Engineer: The target is an archaeal peptidyl-prolyl cis-trans isomerase, or possibly one domain of it: MADKISKGDFIKVDYTGSEKEGGRVFDTTDEALAKKENIYNENSKFGTITLVVGAGHVLPGLDKELTSLSVGDKKKITISKEDAFGSKDSDLIKLVPRSVFKRSRMNPVPGLPVEVGGRQGIVKTVSGGRINVDFNHPLAGKELEYEIEVKGKVTDQKEQVLSFFYLHLPKLDLKDIDIKISSGNAEIRTPNDENTRRYISMVKPIISRDVLNYISEIKKVTFIDVFE

The starting minibinder is: MDLLEEFERIPFLSFSEMLDTLERILERAREMLEEGKFSNYDPEVVERTLENVRRFIWDARPGVPDVRYTARAIEFAVELKRLVEENE

The two are predicted to dock like this:
Amino acid sequence: MADKISKGDFIKVDYTGSEKEGGRVFDTTDEALAKKENIYNENSKFGTITLVVGAGHVLPGLDKELTSLSVGDKKKITISKEDAFGSKDSDLIKLVPRSVFKRSRMNPVPGLPVEVGGRQGIVKTVSGGRINVDFNHPLAGKELEYEIEVKGKVTDQKEQVLSFFYLHLPKLDLKDIDIKISSGNAEIRTPNDENTRRYISMVKPIISRDVLNYISEIKKVTFIDVFE
Amino acid sequence: MDLLEEFERIPFLSFSEMLDTLERILERAREMLEEGKFSNYDPEVVERTLENVRRFIWDARPGVPDVRYTARAIEFAVELKRLVEENE
């Protein structure tokens, strides 16, 4: 029978998230699509991602649906705003004097992204000397759609441990992390690179907690920094 | 509480607590900038760094936690820690 997915499983996925209405892509594991849709971020890691089902690695609405899938499934999942970015907060829709935009040499029109006092917003309406700006998260109030493909499960414990590094430190090249697992101990040797070690040092408690919570055979995590 | 203690707590916090902590660090870092404490850096670069952290906190606070938001918070914590350590 199909290889069913349970809470706590490590799964490999490809996904693309879009606004249900209008189809605007806001999130994807596909690098080429991210570039095409103008959502590319050089600090992001693209490609098939490994995540733990039920661990909060993705939006709650998506996470809830993962257990309804099996390996090899490719499905579209609709996510209510309550399980995504929530409802719009009417207190974040504010009138801004037009003079604010004159100083920044902007001509505000409906739909224009703007920054006012360090806050990101979207112009909603323009009336006289007042500009109505929506400072909500761009996806607040939006129903979302994810197309997700489950590529497989990850059962190799070294790969599982490594996946937490990619999740928490996505912008770093971490292929030089040496992980050895024996007798319930995950021994992690860090690369001899000071910048990389600054980031790893900050996440050691997070990585350890994830490993101990989600890889039941591992009872201890040991980090080793070798200075030469 | 001093800034070193705040940074050391971050990996043990919930996402909401991480944001609260980053906000406190940000407020203190802005005071340090006004006090001239970052003399080894271009003030405009420091201001831009602090502004990027502020925008992140604003974007993330109404949001739904996922690992990408936590990862971004950690990145900003590392950046702020380096800035503070090199100028304190």
């Amino acid at each position: 029978m199909a290889d069913k997915i349970s809470k706590g499983d490590f799964i490999k996925v490809d996904y693309t998230g879009s606004e249900k209405e209008g189809g605007r892509v806001f999130d994807t594991t596909d690098e080429a699509l991210a570039k095409k849709e103008n959502i590319y971020n050089e600090n992001s890691k693209f490609g098939t991602i490994t995540l733990v089902v039920g661990a909060g690695h993705v939006l709650p609405g998506l996470d809830k649906e993962l257990t309804s899938l099996s390996v090899g499934d490719k499905k579209k999942i609709t996510i209510s705003k309550e399980d995504a970015f929530g409802s719009k907060d009417s207190d974040l829709i504010k009138l801004v004097p037009r003079s604010v935009f004159k100083r920044s040499r902007m001509n505000p029109v409906p739909g224009l992204p703007v920054e006012v006092g360090g806050r990101q917003g979207i112009v909603k309406t323009v009336s006289g000397g007042r500009i109505n700006v929506d400072f909500n998260h761009p996806l607040a109030g939006k129903e979302l759609e994810y197309e997700i493909e489950v590529k497989g499960k990850v059962t190799d414990q070294k790969e599982q441990v490594l996946s937490f590094f990619y999740l928490h430190l996505p912008k770093l090249d971490l292929k030089d992390i040496d992980i050895k697992i024996s007798s319930g101990n995950a021994e992690i040797r860090t690369p001899n690179d000071e910048n990389t070690r600054r980031y790893i040092s900050m996440v050691k408690p997070i990585i350890s907690r994830d490993v101990l919570n989600y890889i039941s055979e591992i009872k201890k995590v040991t980090f080793i920094d070798v200075f030469e | 509480m001093d800034l070193l203690e705040e940074f050391e707590r971050i990996p043990f916090l919930s996402f909401s607590e991480m944001l609260d902590t980053l906000e406190r660090i940000l407020e203190r870092a802005r005071e340090m900038l006004e006090e001239g404490k970052f003399s080894n850096y271009d003030p405009e670069v420091v201001e831009r760094t602090l502004e990027n952290v502020r925008r992140f906190i604003w974007d993330a606070r109404p949001g739904v936690p996922d690992v990408r938001y936590t990862a971004r918070a950690i990145e900003f914590a590392v950046e702020l820690k380096r800035l503070v350590e090199e100028n304190e």

Analyst: All structures and binding effects here are computed, not measured, and may be mistaken.

Engineer: What does Asp59Arg do, in the binder's third helix?

Analyst: The modelled interaction gets stronger, so this design becomes the incumbent. Asp59 only grazes the target's His137, whereas Arg59 makes a hydrogen bond to it involving the backbone. Binder Val67 also gains a backbone hydrogen bond with target His57, while binder Asp66 leaves target Val58. Arginine's reach and hydrogen-bond donors probably suit the His137 loop better than a short acid.

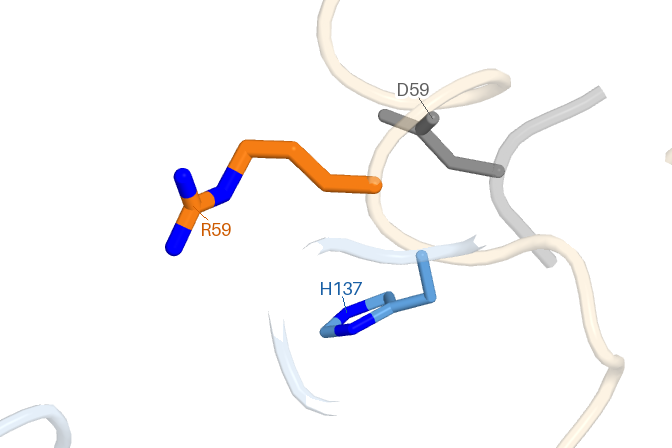
Asp59Arg beside target His137, with the old side chain in gray, the new one in orange and target residues in blue. In every panel, a dashed line is a polar contact in that particular model; only those that persist from model to model count as bonds in the text.

Engineer: Keeping Arg59, what about Arg55Ile in the third helix with Ala77Tyr in the fourth?

Analyst: The pair is predicted to be strongly deleterious. In the incumbent, Arg55 brushes target Gln120 and Ala77 brushes target Met202; afterwards, the binder cannot be placed reliably. A tyrosine may be too bulky where alanine sits, but the two effects cannot be separated.

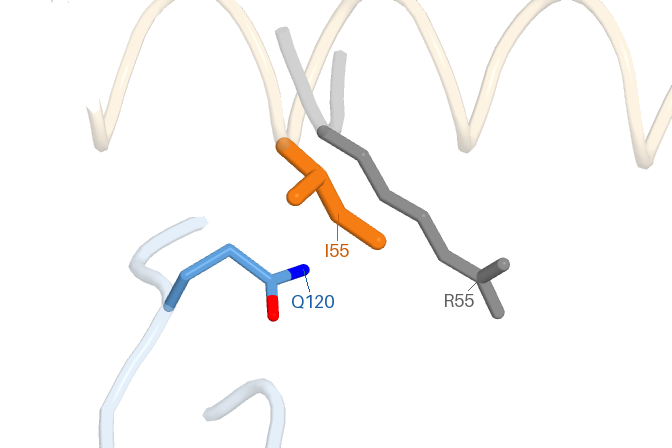
Arg55Ile, shown with target Gln120.

Engineer: How does Arg54Lys in the third helix fare alongside Val67Ala in the fourth?

Analyst: That design comes out behind in the prediction. Arg54 rests against target Gly118, while lysine finds no lasting partner. Ala67 still touches target His57 and Leu167, but lacks valine's backbone hydrogen bond to His57. Binder Ile10 gains target Met202, and binder Val64 loses target Leu59. Either shortened side chain could be responsible.

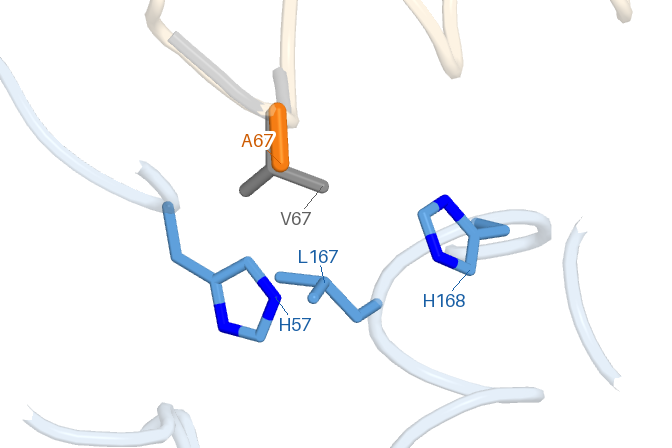
Val67Ala, shown with target His57, Leu167 and His168.

Engineer: And Phe12Tyr, in the first helix?

Analyst: It is predicted to strengthen binding and joins Arg59 in the incumbent. Both rings lie against target Pro205, a favorable arrangement for aromatics. Binder Ile10 picks up target Met202 and binder Arg82 hydrogen-bonds to target Asn195, though binder Glu75 loses a salt bridge to target Lys171. The added hydroxyl has no evident partner, so the local contacts do not explain the gain.

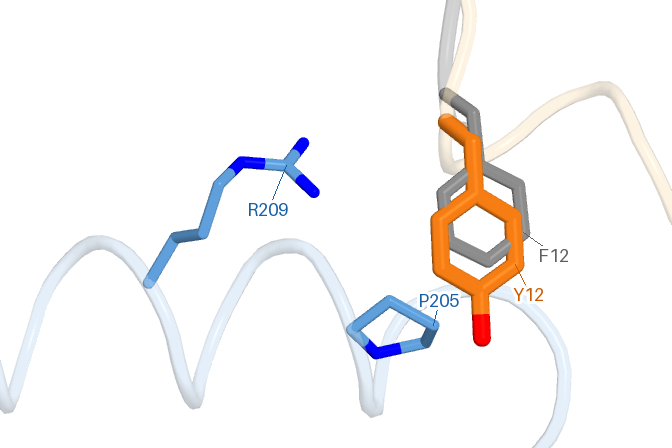
Phe12Tyr, shown with target Pro205 and Arg209.

Engineer: What happens with Pro62Leu, in the loop between the third and fourth helices?

Analyst: The modelled interaction gets weaker, and proline stays. Pro62 skims target His137; leucine extends toward Leu92, Phe135 and Asn136 too, but settles firmly against none of them. The salt bridge from binder Glu79 to target Lys171 also disappears. Proline's rigidity may support the loop in a way that these glancing contacts cannot replace.

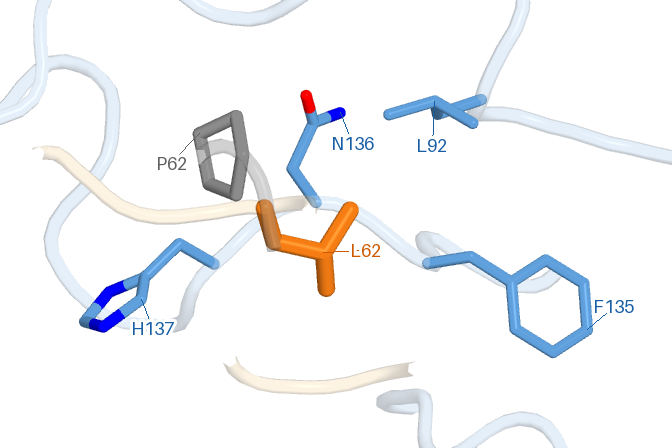
Pro62Leu, shown with target Leu92, Phe135, Asn136 and His137.

Engineer: Suppose Tyr12Asp is combined with Val67Leu?

Analyst: Predicted binding weakens sharply. The incumbent has Tyr12 on target Pro205 and Val67 against target His57 and Leu167, whereas this design has no dependable bound arrangement. Aspartate puts a charge where a ring covers a nonpolar surface, and leucine branches differently from valine. Both are plausible causes.

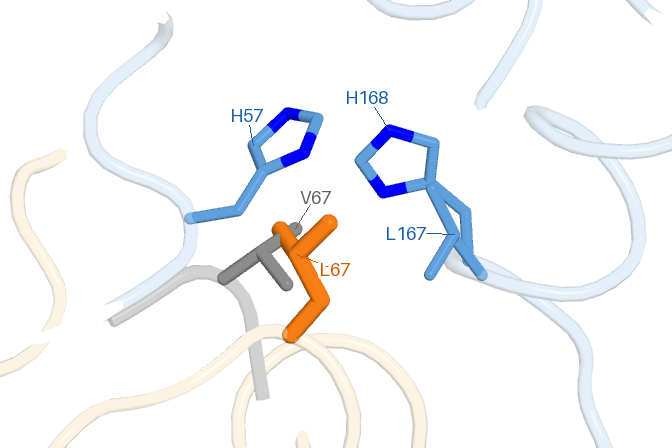
Val67Leu, shown with target His57, Leu167 and His168.

Engineer: How about Arg68Ile and Glu75Tyr, both in the fourth helix?

Analyst: Together they fall far behind in the prediction. Arg68 forms a salt bridge with target Asp27 and a hydrogen bond with target Tyr15, and isoleucine can make neither. Tyr75 keeps glutamate's contact with target Tyr199 but trades Lys171 for Asn43 and Pro170. Despite new contacts elsewhere, binder Trp58, Ala71 and Ile74 lose target Arg119, Pro170 and Ile206, respectively. Removing charges that complement the target may be costly, though neither substitution can be blamed alone.

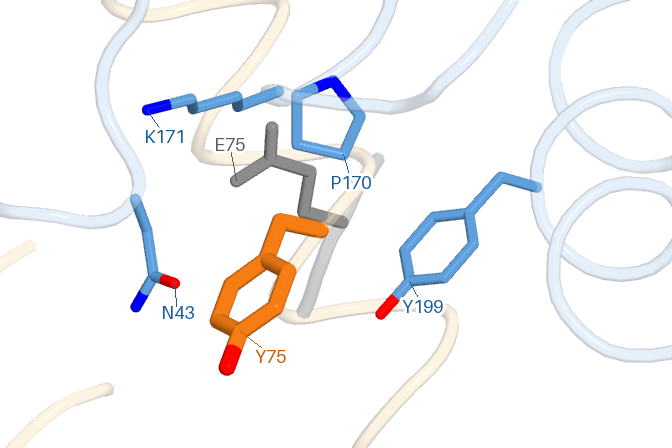
Glu75Tyr, shown with target Asn43, Pro170, Lys171 and Tyr199.

Engineer: What does Trp58Asn do in the third helix?

Analyst: It is predicted to be neutral, so the incumbent keeps tryptophan. Trp58 lies against target Arg119 and Gln120 and hydrogen-bonds to the Gln120 backbone. Asparagine bonds to the backbone of target Gly118 instead. Binder Asp66 regains target Val58, while binder Arg68 loses its bond to target Tyr15. A small polar side chain apparently can stand in for the large ring here.

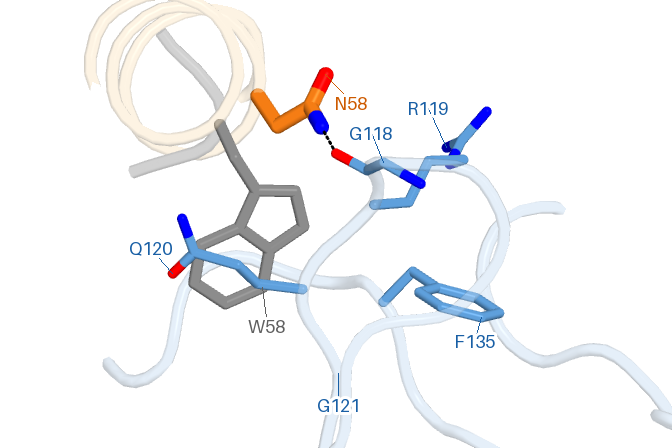
Trp58Asn, shown with target Gly118, Arg119, Gln120 and Phe135.

Engineer: And Glu51Asp in the third helix, with Pro65Gln in the following loop?

Analyst: They come out about level in the prediction and are not kept. Glu51 sits near the similarly charged target Glu115, while the shorter aspartate has no consistent contact. Pro65 rests on target Pro60, which glutamine only brushes, along with Gly56, Val58 and Leu59. Reduced repulsion might offset poorer packing, or both changes might matter little.

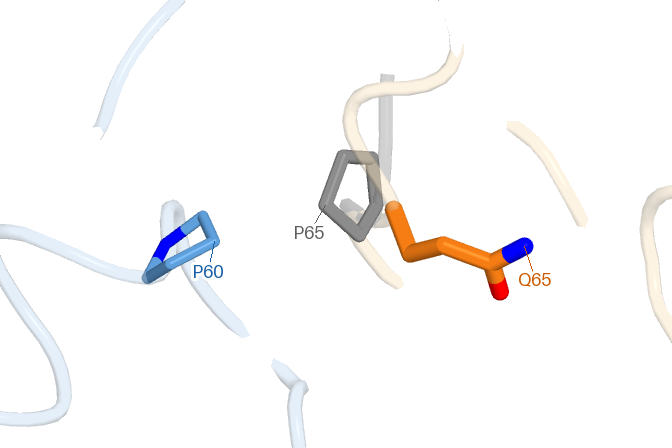
Pro65Gln, shown with target Pro60.

Engineer: Does Glu85Asp, near the end of the fourth helix, change anything?

Analyst: The modelled interaction is about as strong as before, and Glu85 stays. Glutamate forms a salt bridge with target Arg198, which aspartate scarcely reaches. Binder Arg82 and Trp58 also lose contacts with target Asn195 and Gln120, respectively, while binder Arg54 gains a hydrogen bond to the target's Gly117 backbone. This peripheral salt bridge seems dispensable, perhaps because water competes for it.

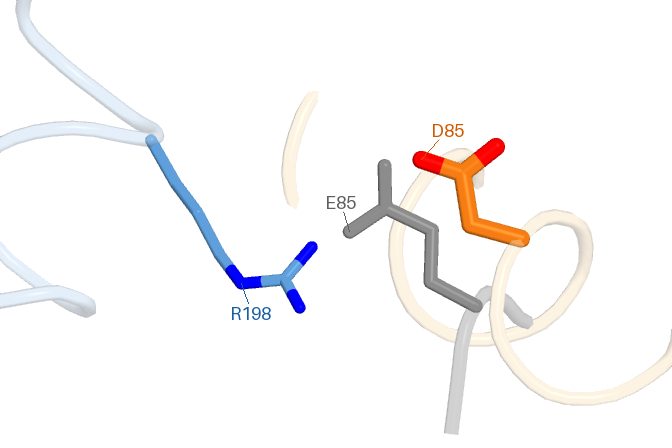
Glu85Asp, shown with target Arg198.

Engineer: What about Val67Ile?

Analyst: The predicted effect is neutral, leaving valine in place. Isoleucine preserves the packing against target His57 and Leu167 and adds His168, but the backbone hydrogen bond to His57 goes. Both residues branch at the first side-chain carbon, which may be why they fit comparably.

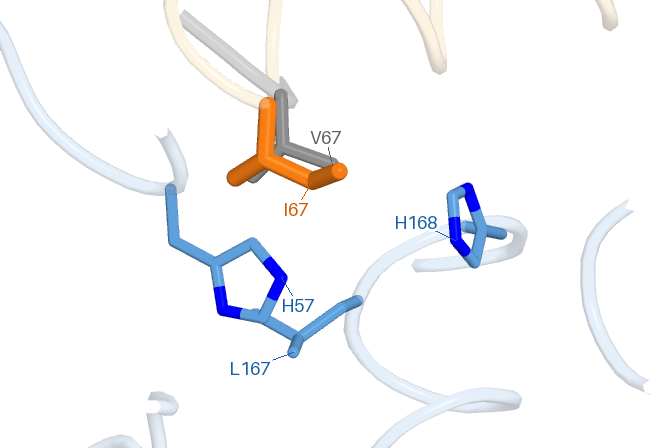
Val67Ile, shown with target His57, Leu167 and His168.

Engineer: How does Val78Leu fare, in the fourth helix?

Analyst: It is predicted to be highly deleterious. Val78 nestles against Arg198, Tyr199 and Met202 on a target helix. With leucine, the binder adopts a different pose and this position has no stable target contact. The space there probably cannot accommodate the longer side chain, although it is also hydrophobic.

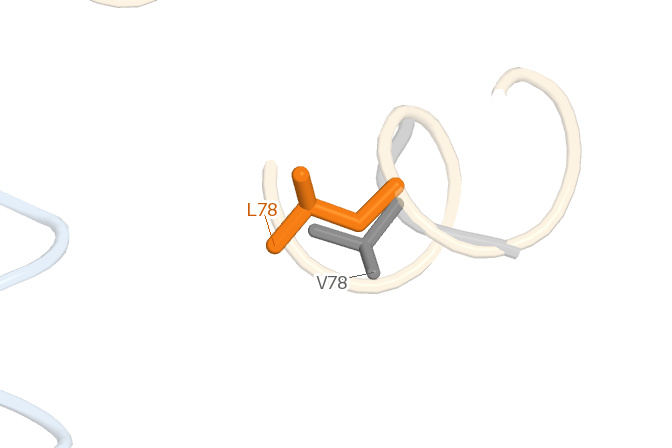
Val78Leu, with the old binder laid onto the new pose and no target residue close enough to draw.

Engineer: And Val78Asp at the same position?

Analyst: The modelled interaction gets much weaker here too. Again the pose changes, and the contacts with target Arg198, Tyr199 and Met202 vanish. Aspartate is close to valine in size, but burying its charge is likely costly even near an arginine. Together with leucine, this suggests the site needs something both compact and nonpolar. Val78 stays.

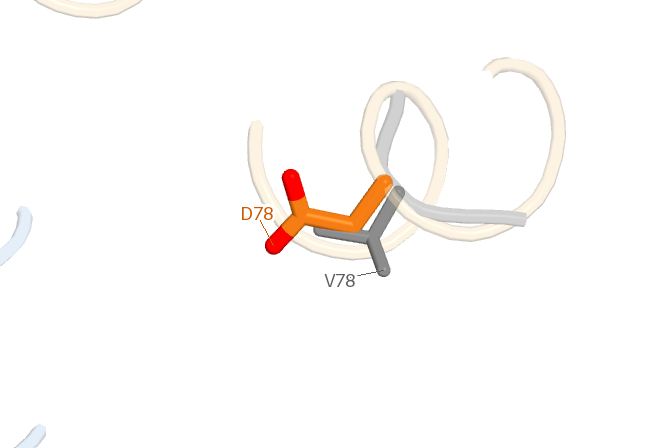
Val78Asp, with the old binder superposed on the new pose and no target residue near enough to show.

Engineer: What does Tyr12Ile do?

Analyst: It is predicted to weaken binding greatly. Tyrosine lies against target Pro205, while isoleucine hardly touches it. Binder Ile10, Pro11 and Ile74 also lose target Met202, Pro205 and Ile206, respectively, and new contacts with target Ala84 and Phe85 do not compensate. Since phenylalanine also packs here, a flat aromatic face seems to be what seats this part of the binder.

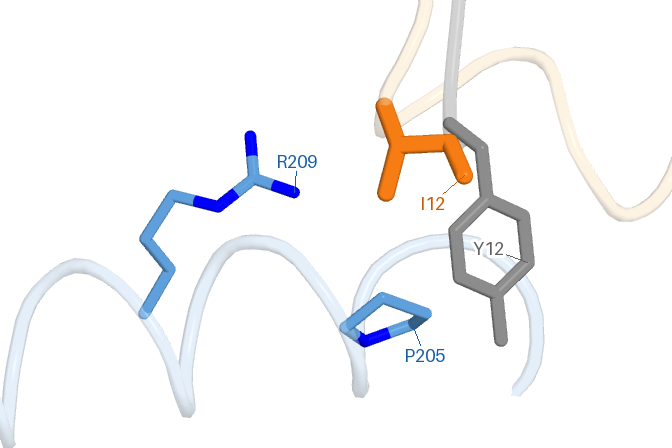
Tyr12Ile, shown with target Pro205 and Arg209.

Engineer: What about Arg55Ser?

Analyst: The prediction is essentially unchanged, so arginine remains. Its salt bridge with target Glu115 gives way to serine's faint contact with Gln120. Binder Pro65 gains target Leu59, and binder Trp58 loses target Gln120. This salt bridge also appears optional, which hints that the earlier Arg55Ile and Ala77Tyr result reflects more than losing arginine.

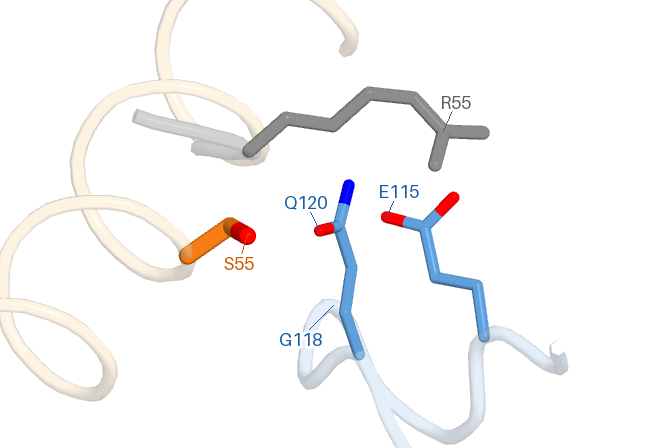
Arg55Ser, shown with target Glu115, Gly118 and Gln120.

Engineer: How does Arg54Ala do with Val64Pro, in the loop before the fourth helix?

Analyst: The pair is predicted to be beneficial, and both enter the incumbent. Alanine gives up arginine's contact with target Gly118. Val64 touches target Leu59 and Phe85, whereas proline sits against Pro60, Ala84 and Phe85. Binder Asp66 regains target Val58, and binder Arg68 loses its bond to target Tyr15. Proline may stiffen the loop while fitting this nonpolar patch, but its share of the gain is not isolated.

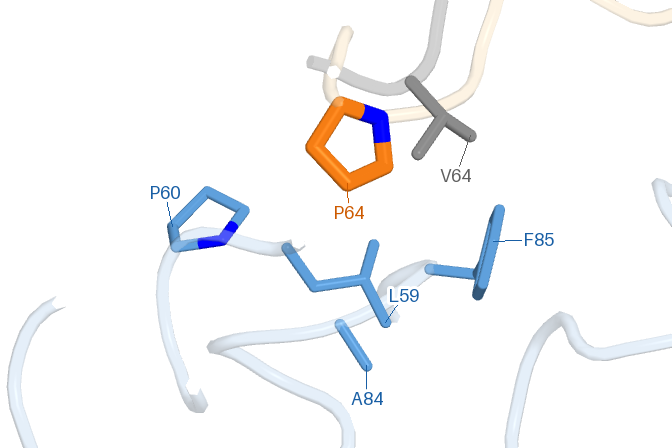
Val64Pro, shown with target Leu59, Pro60, Ala84 and Phe85.

Engineer: On that incumbent, what does Arg82Lys do in the fourth helix?

Analyst: It comes out even in the prediction and is not adopted. Both side chains lie along target Arg198. As all of these are positively charged, the contact probably depends on their long carbon chains, which lysine supplies as well as arginine.

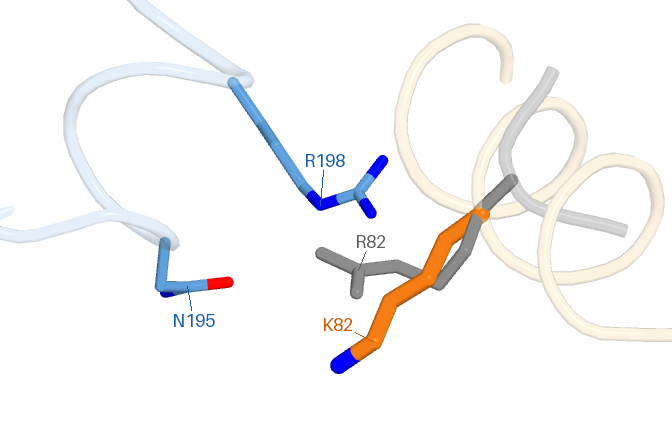
Arg82Lys, shown with target Asn195 and Arg198.

Engineer: And Val67Ala by itself?

Analyst: The modelled interaction weakens, so valine stays. Alanine still touches target His57 and Leu167, its backbone hydrogen bond shifts from target Gly56 to His57, and binder Pro62 gains target His137. The smaller side chain probably underfills a space that valine and isoleucine occupy well. It may therefore also account for the earlier setback alongside Arg54Lys.

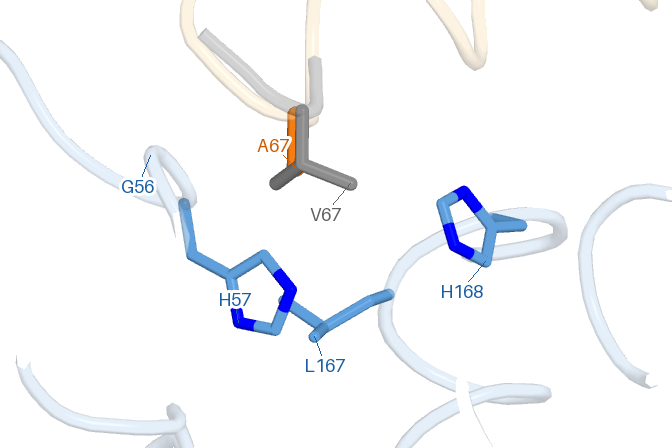
Val67Ala, shown with target Gly56, His57, Leu167 and His168.

Engineer: Which design is best overall?

Analyst: The one carrying Phe12Tyr, Arg54Ala, Asp59Arg and Val64Pro. It comes out far ahead of the start in the prediction, with a confidently modelled interface. Its sequence is: MDLLEEFERIPYLSFSEMLDTLERILERAREMLEEGKFSNYDPEVVERTLENVARFIWRARPGPPDVRYTARAIEFAVELKRLVEENE

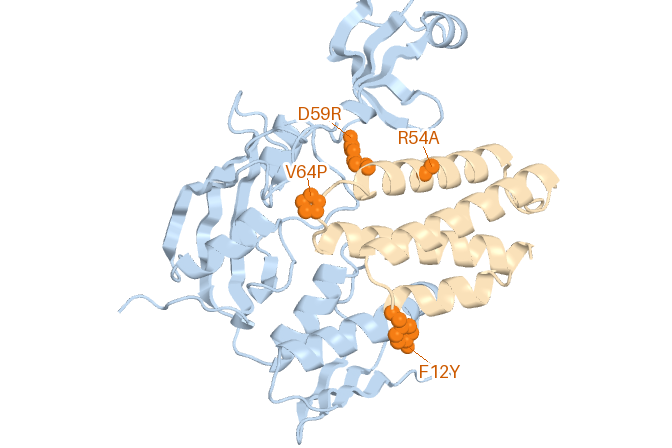
The whole final complex, with the target in pale blue, the binder in pale orange and side chains that differ from the start as orange spheres.

Engineer: What does this target want from a binder?

Analyst: The predictions favor closely fitted packing against the target helix running from Arg198 to Arg209. That means compact, nonpolar valine at binder position 78 and an aromatic ring at 12, preferably tyrosine, over target Pro205. Binder Ile10, Pro11 and Ile74 cover the same helix, though their preferences are untested.

Along the target's loops, they favor valine or isoleucine at binder position 67 against His57 and Leu167, and arginine at 59 beside His137. Proline is preferred to leucine at 62, and Pro64 is favored in combination with Ala54. Binder Arg68 and Glu75, facing target Asp27 and Lys171, are worth keeping, although the evidence comes from replacing them together. Binder positions 55, 58, 82 and 85 each tolerate a polar alternative.

The predictions argue against leucine or aspartate at 78, losing the ring at 12, and shrinking 67 to alanine. The Arg55Ile and Ala77Tyr combination is also best avoided. At the closely packed positions, shape appears to matter as much as hydrophobicity.